An isoleucine held in a loop, between a glycine and a proline, is the landmark of this site: it is where both chains of the antibody meet the target. The target is the phage baseplate upper protein from a Pseudomonadota bacterium, and the binder is an antibody Fv, a heavy chain paired with a light chain. The structures and binding effects described here are all calculated; none has been measured.

Target sequence: MAMRKDNTIEYVEGDIPDPLRGEYRDKDGKVIDITGFTITLHIGYEGIPLVKTATITDGVNGIFEFAWEPGDIMAGDYEAEVQIMNASGRPLTYPASAGEFYFKIREAIA

Starting design, heavy chain then light chain: VH: EVQLQQSGTVLARPGASVKMSCEASGYINSKSYIHWVKQRPGQGLEWIGAINFMKGKTSYIQKFKGKAKLTAVTSTTSVYMELSSLTNEDSAVYYCTLTKWTPDENYWGQGTLVTVSA VL: EIVLTQSPVTLSVTPGDSVSLSCRASRDIEILLHWFQQTSHESPRLLIKYASSSMSGIPSRFSGSGSGTDFTLSINSVETEDFGMYFCQQIYSKVRTFGGGTKLEIK

This is the structural model for those sequences.
Amino acid sequence: MAMRKDNTIEYVEGDIPDPLRGEYRDKDGKVIDITGFTITLHIGYEGIPLVKTATITDGVNGIFEFAWEPGDIMAGDYEAEVQIMNASGRPLTYPASAGEFYFKIREAIA
Amino acid sequence: EVQLQQSGTVLARPGASVKMSCEASGYINSKSYIHWVKQRPGQGLEWIGAINFMKGKTSYIQKFKGKAKLTAVTSTTSVYMELSSLTNEDSAVYYCTLTKWTPDENYWGQGTLVTVSA
Amino acid sequence: EIVLTQSPVTLSVTPGDSVSLSCRASRDIEILLHWFQQTSHESPRLLIKYASSSMSGIPSRFSGSGSGTDFTLSINSVETEDFGMYFCQQIYSKVRTFGGGTKLEIK
Repeated sequence: MAMRKDNTIEYVEGDIPDPLRGEYRDKDGKVIDITGFTITLHIGYEGIPLVKTATITDGVNGIFEFAWEPGDIMAGDYEAEVQIMNASGRPLTYPASAGEFYFKIREAIA
Repeated sequence: EVQLQQSGTVLARPGASVKMSCEASGYINSKSYIHWVKQRPGQGLEWIGAINFMKGKTSYIQKFKGKAKLTAVTSTTSVYMELSSLTNEDSAVYYCTLTKWTPDENYWGQGTLVTVSA
Repeated sequence: EIVLTQSPVTLSVTPGDSVSLSCRASRDIEILLHWFQQTSHESPRLLIKYASSSMSGIPSRFSGSGSGTDFTLSINSVETEDFGMYFCQQIYSKVRTFGGGTKLEIK
């Protein structure tokens, strides 16, 4: 479980950043096969959360990513959370979620 | 576990305003959102908007902007919806429903009947 | 705003029949679609999250499928308790919307 170390992602509003890459590993650092998993990112925008679905780019090696669309990146400081469900739609016993992290998104410089 | 208790039936005249409540019991956090849903008799569900309990920020579908106003009171874990300029089209059951970021929980209130008649 | 079109509007069936309910989105919404059931005189309940993931306690005869713009709720061997309204909801947009609903009724 990744706790709150350097889990802050910084963007500029209006950018379309490179996809946000993630890896899913067990407690010993071994990759987990995530083929067929459903992985979602929830960003706590103030009115209602933004939800993004991951693309599994290398399932056998536990690699996934979130692609951004125009308008996804909004100025402000927001909590975020990744949820991981196995192929049957059940949360994994270890872990049930990837943990919390933060987005710091600055306004664009004119 | 969360339970949502809504306020009672409202009888109103056209042009009036009504304010109804949705009180949550149980665990509420910064990831908890109350949504409001309209259902006219024999018709489908219409999403009105949502409010974050702790932050008080709102989102509305365009049809209800200026028509509905959501507010939250964190001390009582309650959300209020005010509907203004009532017409017969506003006669409906209004549900509140709570969601969190993790979709393992979805709670609904029992609904509030609003009847608008001359 | 994203429009969800449910079809058919009404399904009349006999208990034991298997049925499929359709929800079509006006744009690609990935898998960000939920299915709700509303039986008579009660509040809706969430059956299926993210197009295909059943909520805890939902009978196995209910299943969801689809992605992008076309989604299906399947009920294998309808039981008398299943009659009522079924709604899809998208959560792709910050402004949620529901489909118009499908009424499942006894023939």

Residues are numbered sequentially along each chain, not by an antibody scheme. The prefixes H: and L: mark the binder's chains; residues without a prefix belong to the target.

The isoleucine is Ile48. In the starting model H:Tyr33, H:Trp47 and L:Arg96 all rest against it. To one side, H:Trp101 covers His42, Pro49 and the strand from Glu79 to Glu81. To the other, the light chain's first loop lies along Val51 and Thr53, near the acidic Glu69. Each trial below changes the current lead, which at first is the starting design.

## Trial 1: L:L32W

One replacement, L:L32W, falls in the first light-chain loop, CDR-L1. Flag on L:L32W: a possible large affinity loss, by prediction. The current lead stays as it is.

Before the change, L:Leu32 sits against the target's Val51, one nonpolar side chain on another. With tryptophan there, the model no longer settles on a way for the antibody to dock, so no new contacts can be read. Tryptophan is also nonpolar but much larger, so size is the likely problem.

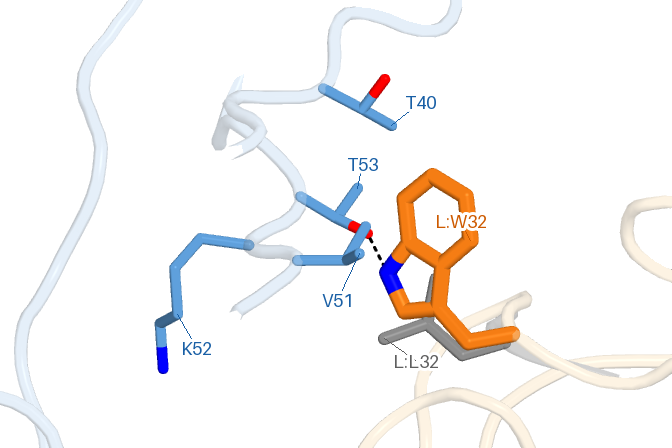
The replacement L:L32W, with the old side chain in gray, the new one in orange and the target's Thr40, Val51, Lys52 and Thr53 in blue. Each close-up shows one of several predicted models, with close polar atoms joined by dashes; only those that persist from model to model count as bonds in the text.

## Trial 2: H:P103V

H:P103V changes a residue in CDR-H3, two positions after H:Trp101. The binder bearing H:P103V is predicted to engage the target about as tightly as the current lead does, so it is not carried forward.

H:Pro103 only grazes the target's Gln83, and valine makes no lasting contact at all. Nearby, H:Ser59 now reaches Ile48 and H:Thr102 reaches His42. A side chain that contributes so little probably has little to lose.

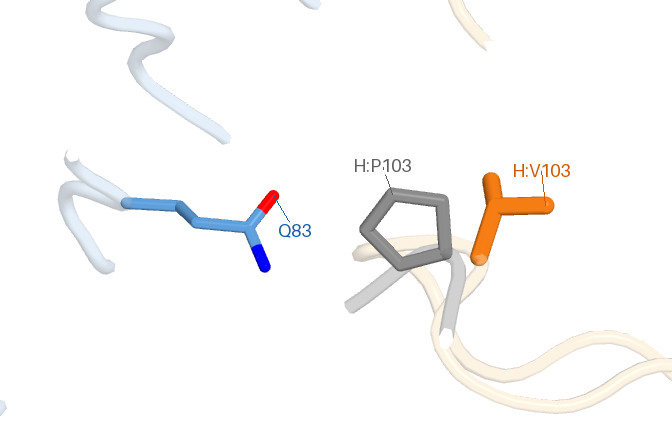
The replacement H:P103V beside the target's Gln83.

## Trial 3: L:I31L with L:L32F

Two neighbors in CDR-L1 change together, L:I31L and L:L32F. Put simply, the pair is predicted to make this binder stick to the target far less tightly. The current lead is kept.

In the lead, L:Ile31 lies against the target's Thr53 and L:Leu32 against Val51. With both replaced, the docking becomes uncertain and neither contact can be traced. Phenylalanine, like the tryptophan of the first trial, is a bulkier aromatic than leucine, which may again be the difficulty, but this trial cannot separate the two replacements.

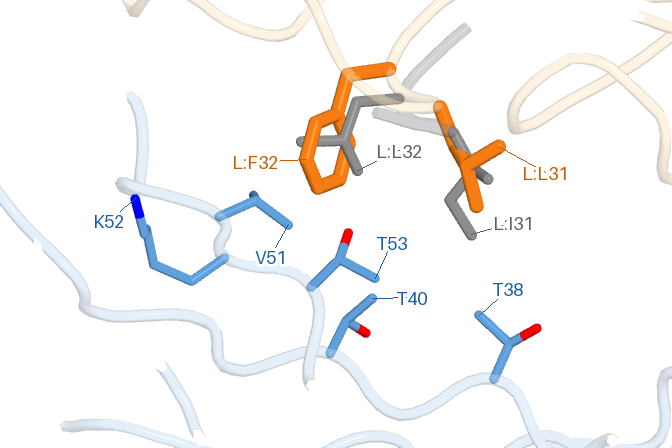
The replacements L:I31L and L:L32F, with the target's Thr38, Thr40, Val51, Lys52 and Thr53.

## Trial 4: L:Y92K

L:Y92K changes a residue in CDR-L3. Effect of L:Y92K on target engagement: predicted to be improved relative to the current lead. The replacement is carried forward, and the design with L:Lys92 becomes the current lead.

L:Tyr92 makes a hydrogen bond to the target's Glu69. L:Lys92 forms a salt bridge with the same residue, though it also comes near Lys52, which has the same charge. Pairing a positive side chain with an acid is the likely benefit, and it seems to outweigh that repulsion.

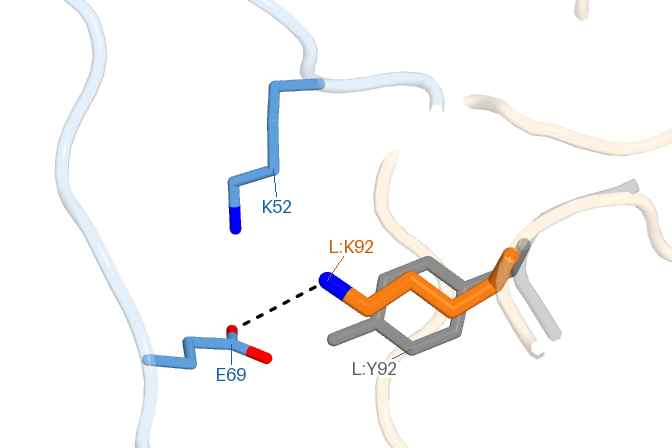
The replacement L:Y92K, with the target's Lys52 and Glu69.

## Trial 5: L:I31N with L:K92G

This trial joins L:I31N in CDR-L1 to L:K92G in CDR-L3. Together, L:I31N and L:K92G are predicted to weaken binding to the target strongly. Neither is kept.

The lead has L:Ile31 against Thr53 and L:Lys92 paired with Glu69. In the variant, the antibody's placement is too uncertain to show what replaces them. Asparagine is polar where isoleucine is not, and glycine has no side chain to carry a charge, so either change could plausibly hurt. The trial does not say which matters more.

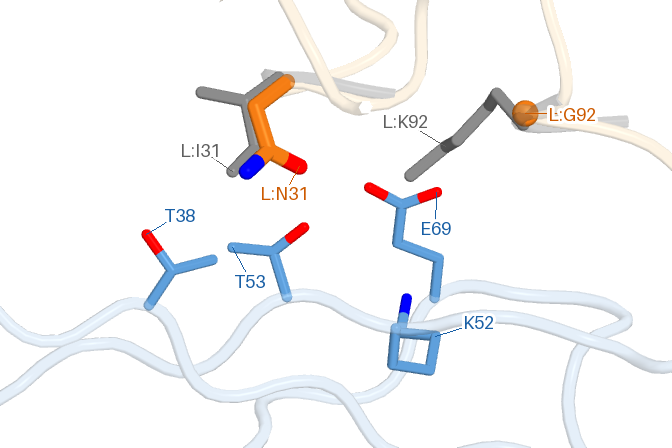
The replacements L:I31N and L:K92G, laid onto the earlier design's pose, with the target's Thr38, Lys52, Thr53 and Glu69.

## Trial 6: H:S30D

H:S30D puts an acid in CDR-H1, next to H:Lys31. The H:S30D variant is set against the current lead, and its predicted binding to the target is found to be indistinguishable. The lead does not change.

H:Ser30 merely skims the target's Glu79; H:Asp30 sets a second negative charge near it. H:Lys31 shifts its salt bridge from Glu81 to Glu79, while H:Trp47 loses its contact with Ile48. The new repulsion and the shifted salt bridge may roughly cancel.

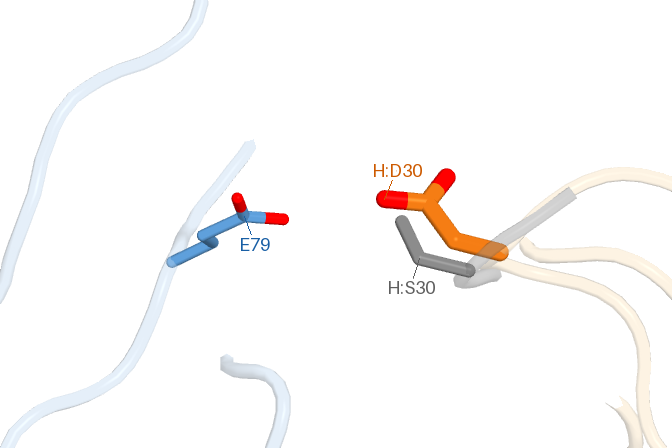
The replacement H:S30D near the target's Glu79.

## Trial 7: H:Y33W with H:K57R

Two heavy-chain replacements come together: H:Y33W in CDR-H1 and H:K57R in CDR-H2. Flag on H:Y33W with H:K57R: a possible large affinity loss, by prediction. The current lead stands.

Both new side chains keep the old contacts. H:Trp33 still lies over the target's Gly47, Ile48 and Pro49, as H:Tyr33 does, and H:Arg57 still rests on Glu46, as H:Lys57 does. The one listed loss is the contact between H:Ser59 and Gly47. That seems too small to account for the drop, so the contacts leave this result unexplained, and the two replacements remain unseparated.

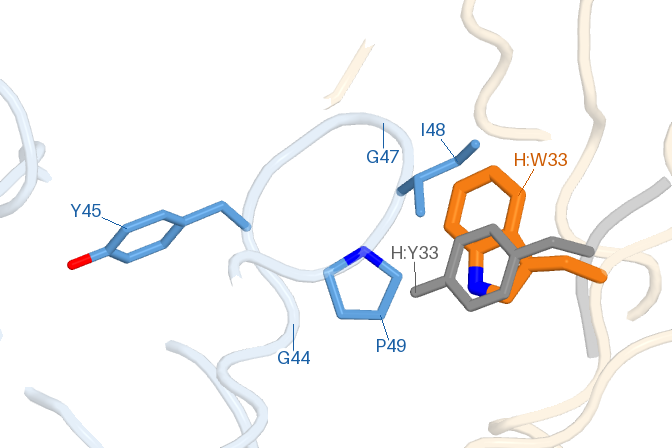
The replacement H:Y33W, with the target's Gly44, Tyr45, Gly47, Ile48 and Pro49.

## Trial 8: H:W101N with L:K92Y

H:W101N changes the large aromatic of CDR-H3, while L:K92Y restores the starting tyrosine in CDR-L3. The binder bearing both is predicted to engage the target far less tightly than the current lead does, and neither is carried forward.

H:Trp101 spreads over the target's His42, Gly44, Pro49, Glu79, Ala80 and Glu81. With asparagine, the model gives no reliable docking. Asparagine is small and polar, a poor substitute for a broad nonpolar surface. Because L:Tyr92 already worked in the starting design, suspicion falls mainly on H:W101N, though the trial does not prove it.

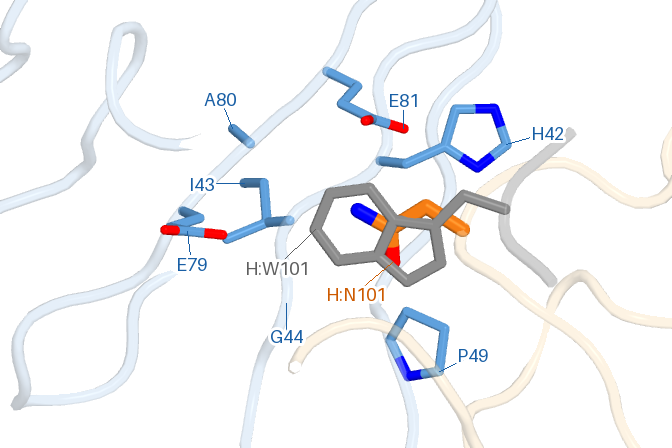
The replacement H:W101N, with the target's His42, Ile43, Gly44, Pro49, Glu79, Ala80 and Glu81.

## Trial 9: H:P103S with L:L32K

H:P103S in CDR-H3 is paired with L:L32K in CDR-L1. Put simply, the two are predicted to make this binder stick to the target far less tightly. The lead is retained.

In the lead, H:Pro103 touches the target's Met85 and L:Leu32 covers Val51. Neither contact can be followed in the variant, whose docking is unclear. Lysine would bring a charge to nonpolar Val51, a likely mismatch. H:Pro103 has already tolerated valine, which makes L:L32K the stronger suspect, but serine there is not tested alone.

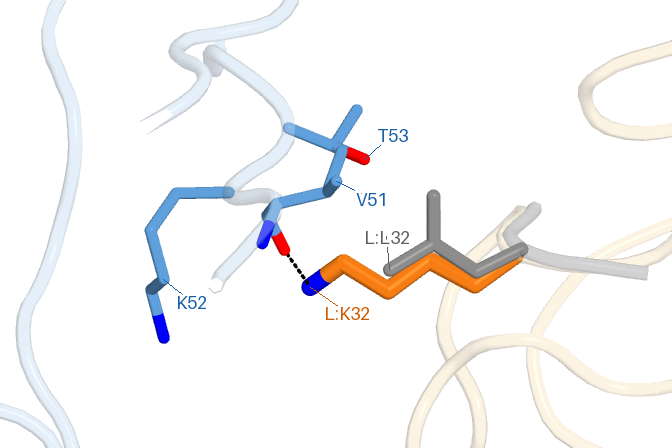
The replacement L:L32K, with the target's Val51, Lys52 and Thr53.

## Trial 10: L:E30D with L:K92H

L:E30D shortens an acid in CDR-L1, and L:K92H alters CDR-L3. Effect of L:E30D with L:K92H on target engagement: predicted to be comparable to the current lead. The lead keeps its glutamate and lysine.

L:Glu30 hydrogen-bonds to Thr53 and rests against it, close to the like-charged Glu69. L:Asp30 keeps only the contact with Thr53. L:His92 just brushes Glu69, where L:Lys92 has a salt bridge. These losses would suggest weaker binding, so the contacts do not explain why the prediction holds steady.

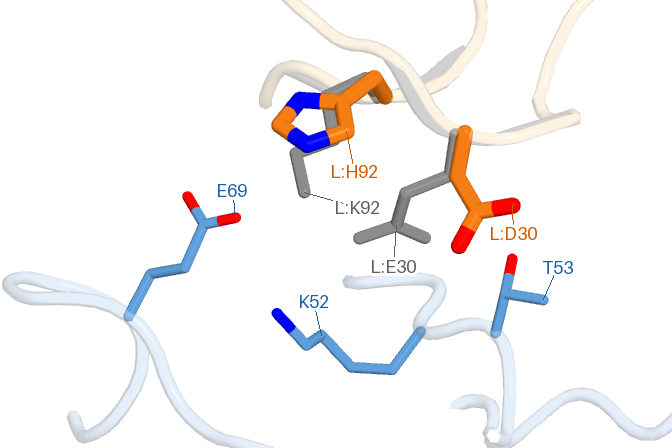
The replacements L:E30D and L:K92H, with the target's Lys52, Thr53 and Glu69.

## Trial 11: H:T58A with H:D104M

H:T58A lies in CDR-H2 and H:D104M in CDR-H3. Together, H:T58A and H:D104M are predicted to leave binding to the target essentially unchanged. They are not adopted.

Position 58 lightly touches Gly47 with either residue. H:Asp104 contacts the target's Pro91, and methionine makes no steady contact. Elsewhere, H:Tyr33 and H:Lys55 gain hydrogen bonds to the backbone of Tyr45 and Gly44, while L:Glu30 loses one to the backbone of Thr53. Small gains and losses may balance.

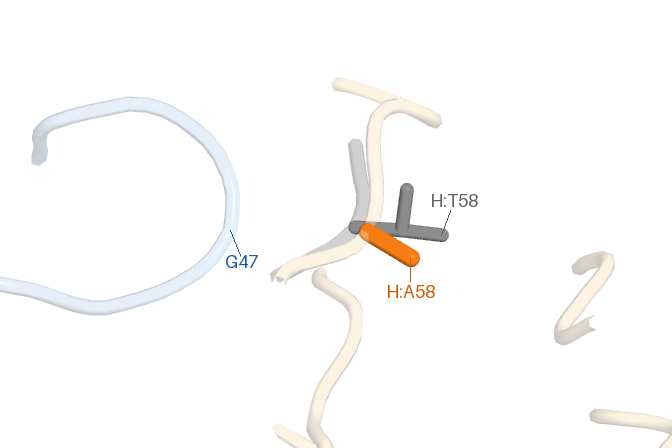
The replacement H:T58A beside the target's Gly47.

## Trial 12: H:N52Q with L:K94R

H:N52Q lengthens a side chain in CDR-H2, and L:K94R exchanges one positive residue for another in CDR-L3. The variant is set against the current lead, and its predicted binding to the target is found to be superior. Both replacements are carried forward into a new current lead.

L:Lys94 has only passing contacts with Ile48, Gly71 and Met74. L:Arg94 lies against Tyr45, Ile48, Pro49, Leu50 and Met74, and hydrogen-bonds to the backbone of Glu46 and Ile48. H:Gln52 makes only light contact with the Gly44 to Gly47 stretch. Arginine's larger side chain, with more capacity for hydrogen bonds, is the likelier source of the gain, but the trial does not isolate it.

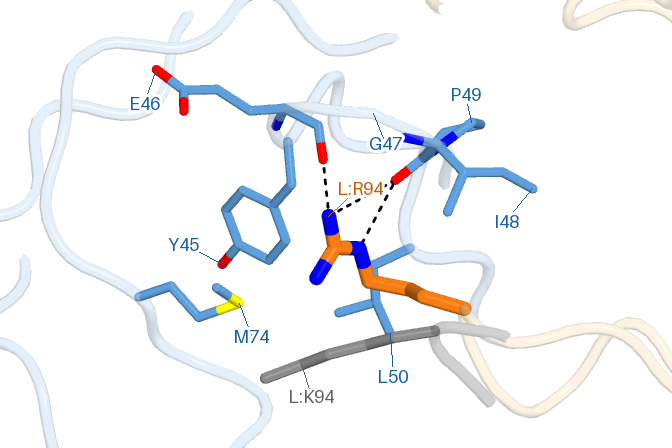
The replacement L:K94R, with the target's Tyr45, Glu46, Gly47, Ile48, Pro49, Leu50 and Met74.

## Trial 13: H:Q52N with H:W101L

H:Q52N restores the starting asparagine in CDR-H2, while H:W101L changes CDR-H3. Flag on H:Q52N with H:W101L: a possible no-op for affinity, by prediction. The current lead keeps H:Gln52 and H:Trp101.

H:Leu101 covers less than tryptophan but still lies on His42, Pro49, Ala80 and Glu81. H:Lys31 gains contacts with Glu79 and Glu81. Leucine is smaller than tryptophan but still nonpolar, which may be why it fares better than asparagine did. The result also hints that H:Gln52 adds little.

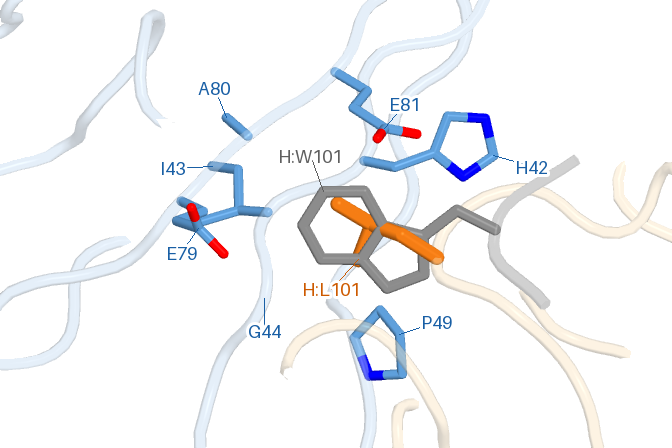
The replacement H:W101L, with the target's His42, Ile43, Gly44, Pro49, Glu79, Ala80 and Glu81.

## Trial 14: H:S30T with L:I31L

H:S30T is a modest change in CDR-H1, and L:I31L returns in CDR-L1, this time beside an unchanged L:Leu32. The binder bearing both is predicted to engage the target about as tightly as the current lead does. The lead is unaltered.

H:Thr30 makes no steady contact, and L:Leu31 touches Thr53 more lightly than isoleucine does. L:Leu32 now reaches Thr53 too, and L:Glu30 forms a salt bridge with Lys52. Leucine and isoleucine are alike in size and polarity, which fits the result. It also shifts suspicion for the third trial toward L:L32F.

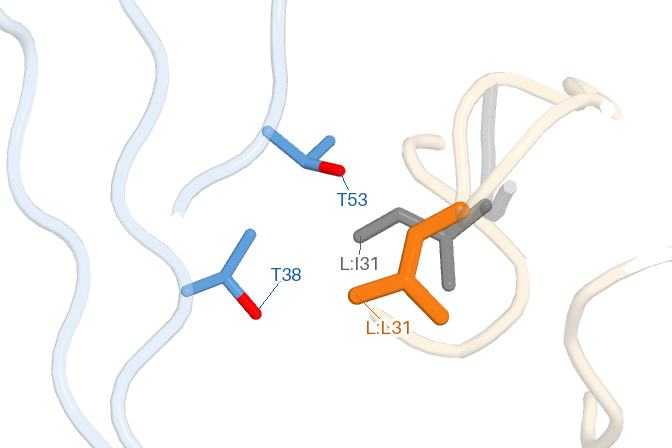
The replacement L:I31L, with the target's Thr38 and Thr53.

## Trial 15: L:S53F with L:V95S

L:S53F places an aromatic in CDR-L2, and L:V95S puts a small polar residue in CDR-L3. Put simply, the pair is predicted to make this binder stick to the target more tightly. Both are carried forward, giving a new current lead.

L:Ser53 scarcely meets Met85, whereas L:Phe53 lies against Thr38, Met85, Ser88 and Gly89. Position 95 has no steady contact with either residue, though L:Arg96 nearby gains a hydrogen bond to the backbone of Pro49. The added nonpolar surface of phenylalanine probably helps most, but no trial tests it alone.

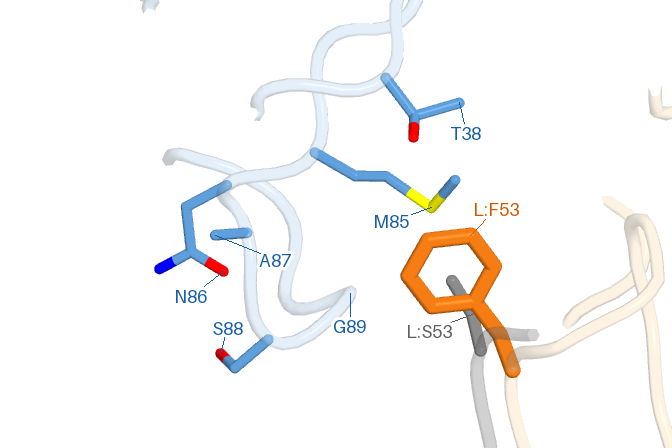
The replacement L:S53F, with the target's Thr38, Met85, Asn86, Ala87, Ser88 and Gly89.

## Trial 16: L:E30L

L:E30L swaps the acid in CDR-L1 for a nonpolar residue. Effect of L:E30L on target engagement: predicted to be reduced relative to the current lead, plainly but not drastically. L:Glu30 stays.

L:Glu30 hydrogen-bonds to Thr53 and rests against it; L:Leu30 hardly meets it. L:Arg94 also loses its contact with Leu50. Leucine has neither charge nor polarity to offer here, whereas aspartate, still an acid, kept its contact with Thr53 in the tenth trial.

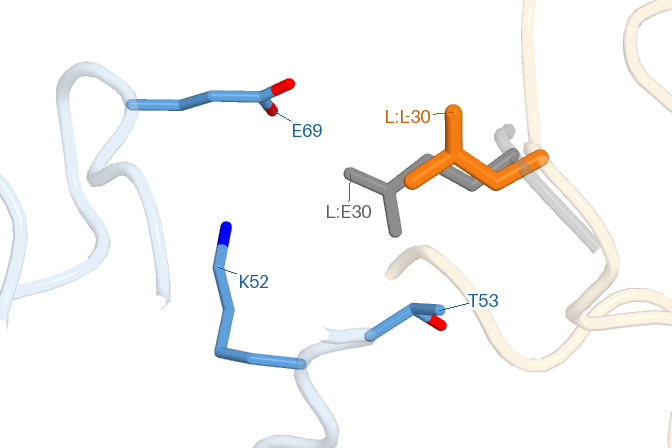
The replacement L:E30L, with the target's Lys52, Thr53 and Glu69.

## The best design

The overall best is the lead from the fifteenth trial: the starting design plus L:Y92K, H:N52Q, L:K94R, L:S53F and L:V95S. It is predicted to bind far better than the start, and its modelled interface is confident.

Final design, heavy chain then light chain: VH: EVQLQQSGTVLARPGASVKMSCEASGYINSKSYIHWVKQRPGQGLEWIGAIQFMKGKTSYIQKFKGKAKLTAVTSTTSVYMELSSLTNEDSAVYYCTLTKWTPDENYWGQGTLVTVSA VL: EIVLTQSPVTLSVTPGDSVSLSCRASRDIEILLHWFQQTSHESPRLLIKYASFSMSGIPSRFSGSGSGTDFTLSINSVETEDFGMYFCQQIKSRSRTFGGGTKLEIK

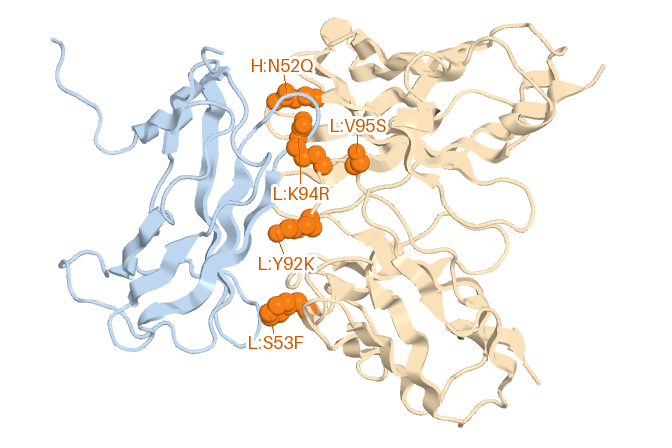
The whole final complex, with the target in pale blue, the binder in pale orange and the side chains that differ from the start as orange spheres.

## What this target wants from a binder

Around Ile48, the predictions favor keeping H:Tyr33 and H:Lys57, since their joint replacement costs a great deal even with similar side chains, though which one matters is unknown. L:Arg94 appears to strengthen this area by gripping the loop's backbone.

Position H:101 calls for a nonpolar side chain. Tryptophan covers the most surface, leucine seems tolerable and asparagine looks harmful. On the light chain, L:32 should remain leucine: every trial that puts an aromatic or a charge there is predicted to fail badly, although only tryptophan was tried alone. L:31 accepts isoleucine or leucine, while asparagine is doubtful.

At L:30 the predictions favor an acid over a nonpolar residue. At L:92 lysine suits the acidic Glu69 better than tyrosine does; histidine may pass, and glycine is a risk. At L:53 a large aromatic appears to reward the reach toward Met85.

H:30, H:58 and H:104 look permissive, as does H:103 toward valine, so changes there promise little. H:Lys31, H:Trp47, H:Ser59, L:Tyr50 and L:Arg96 also touch the target but were never replaced, so their importance remains open. Above all, avoid bulk or charge against Val51, and polar residues where H:Trp101 lies.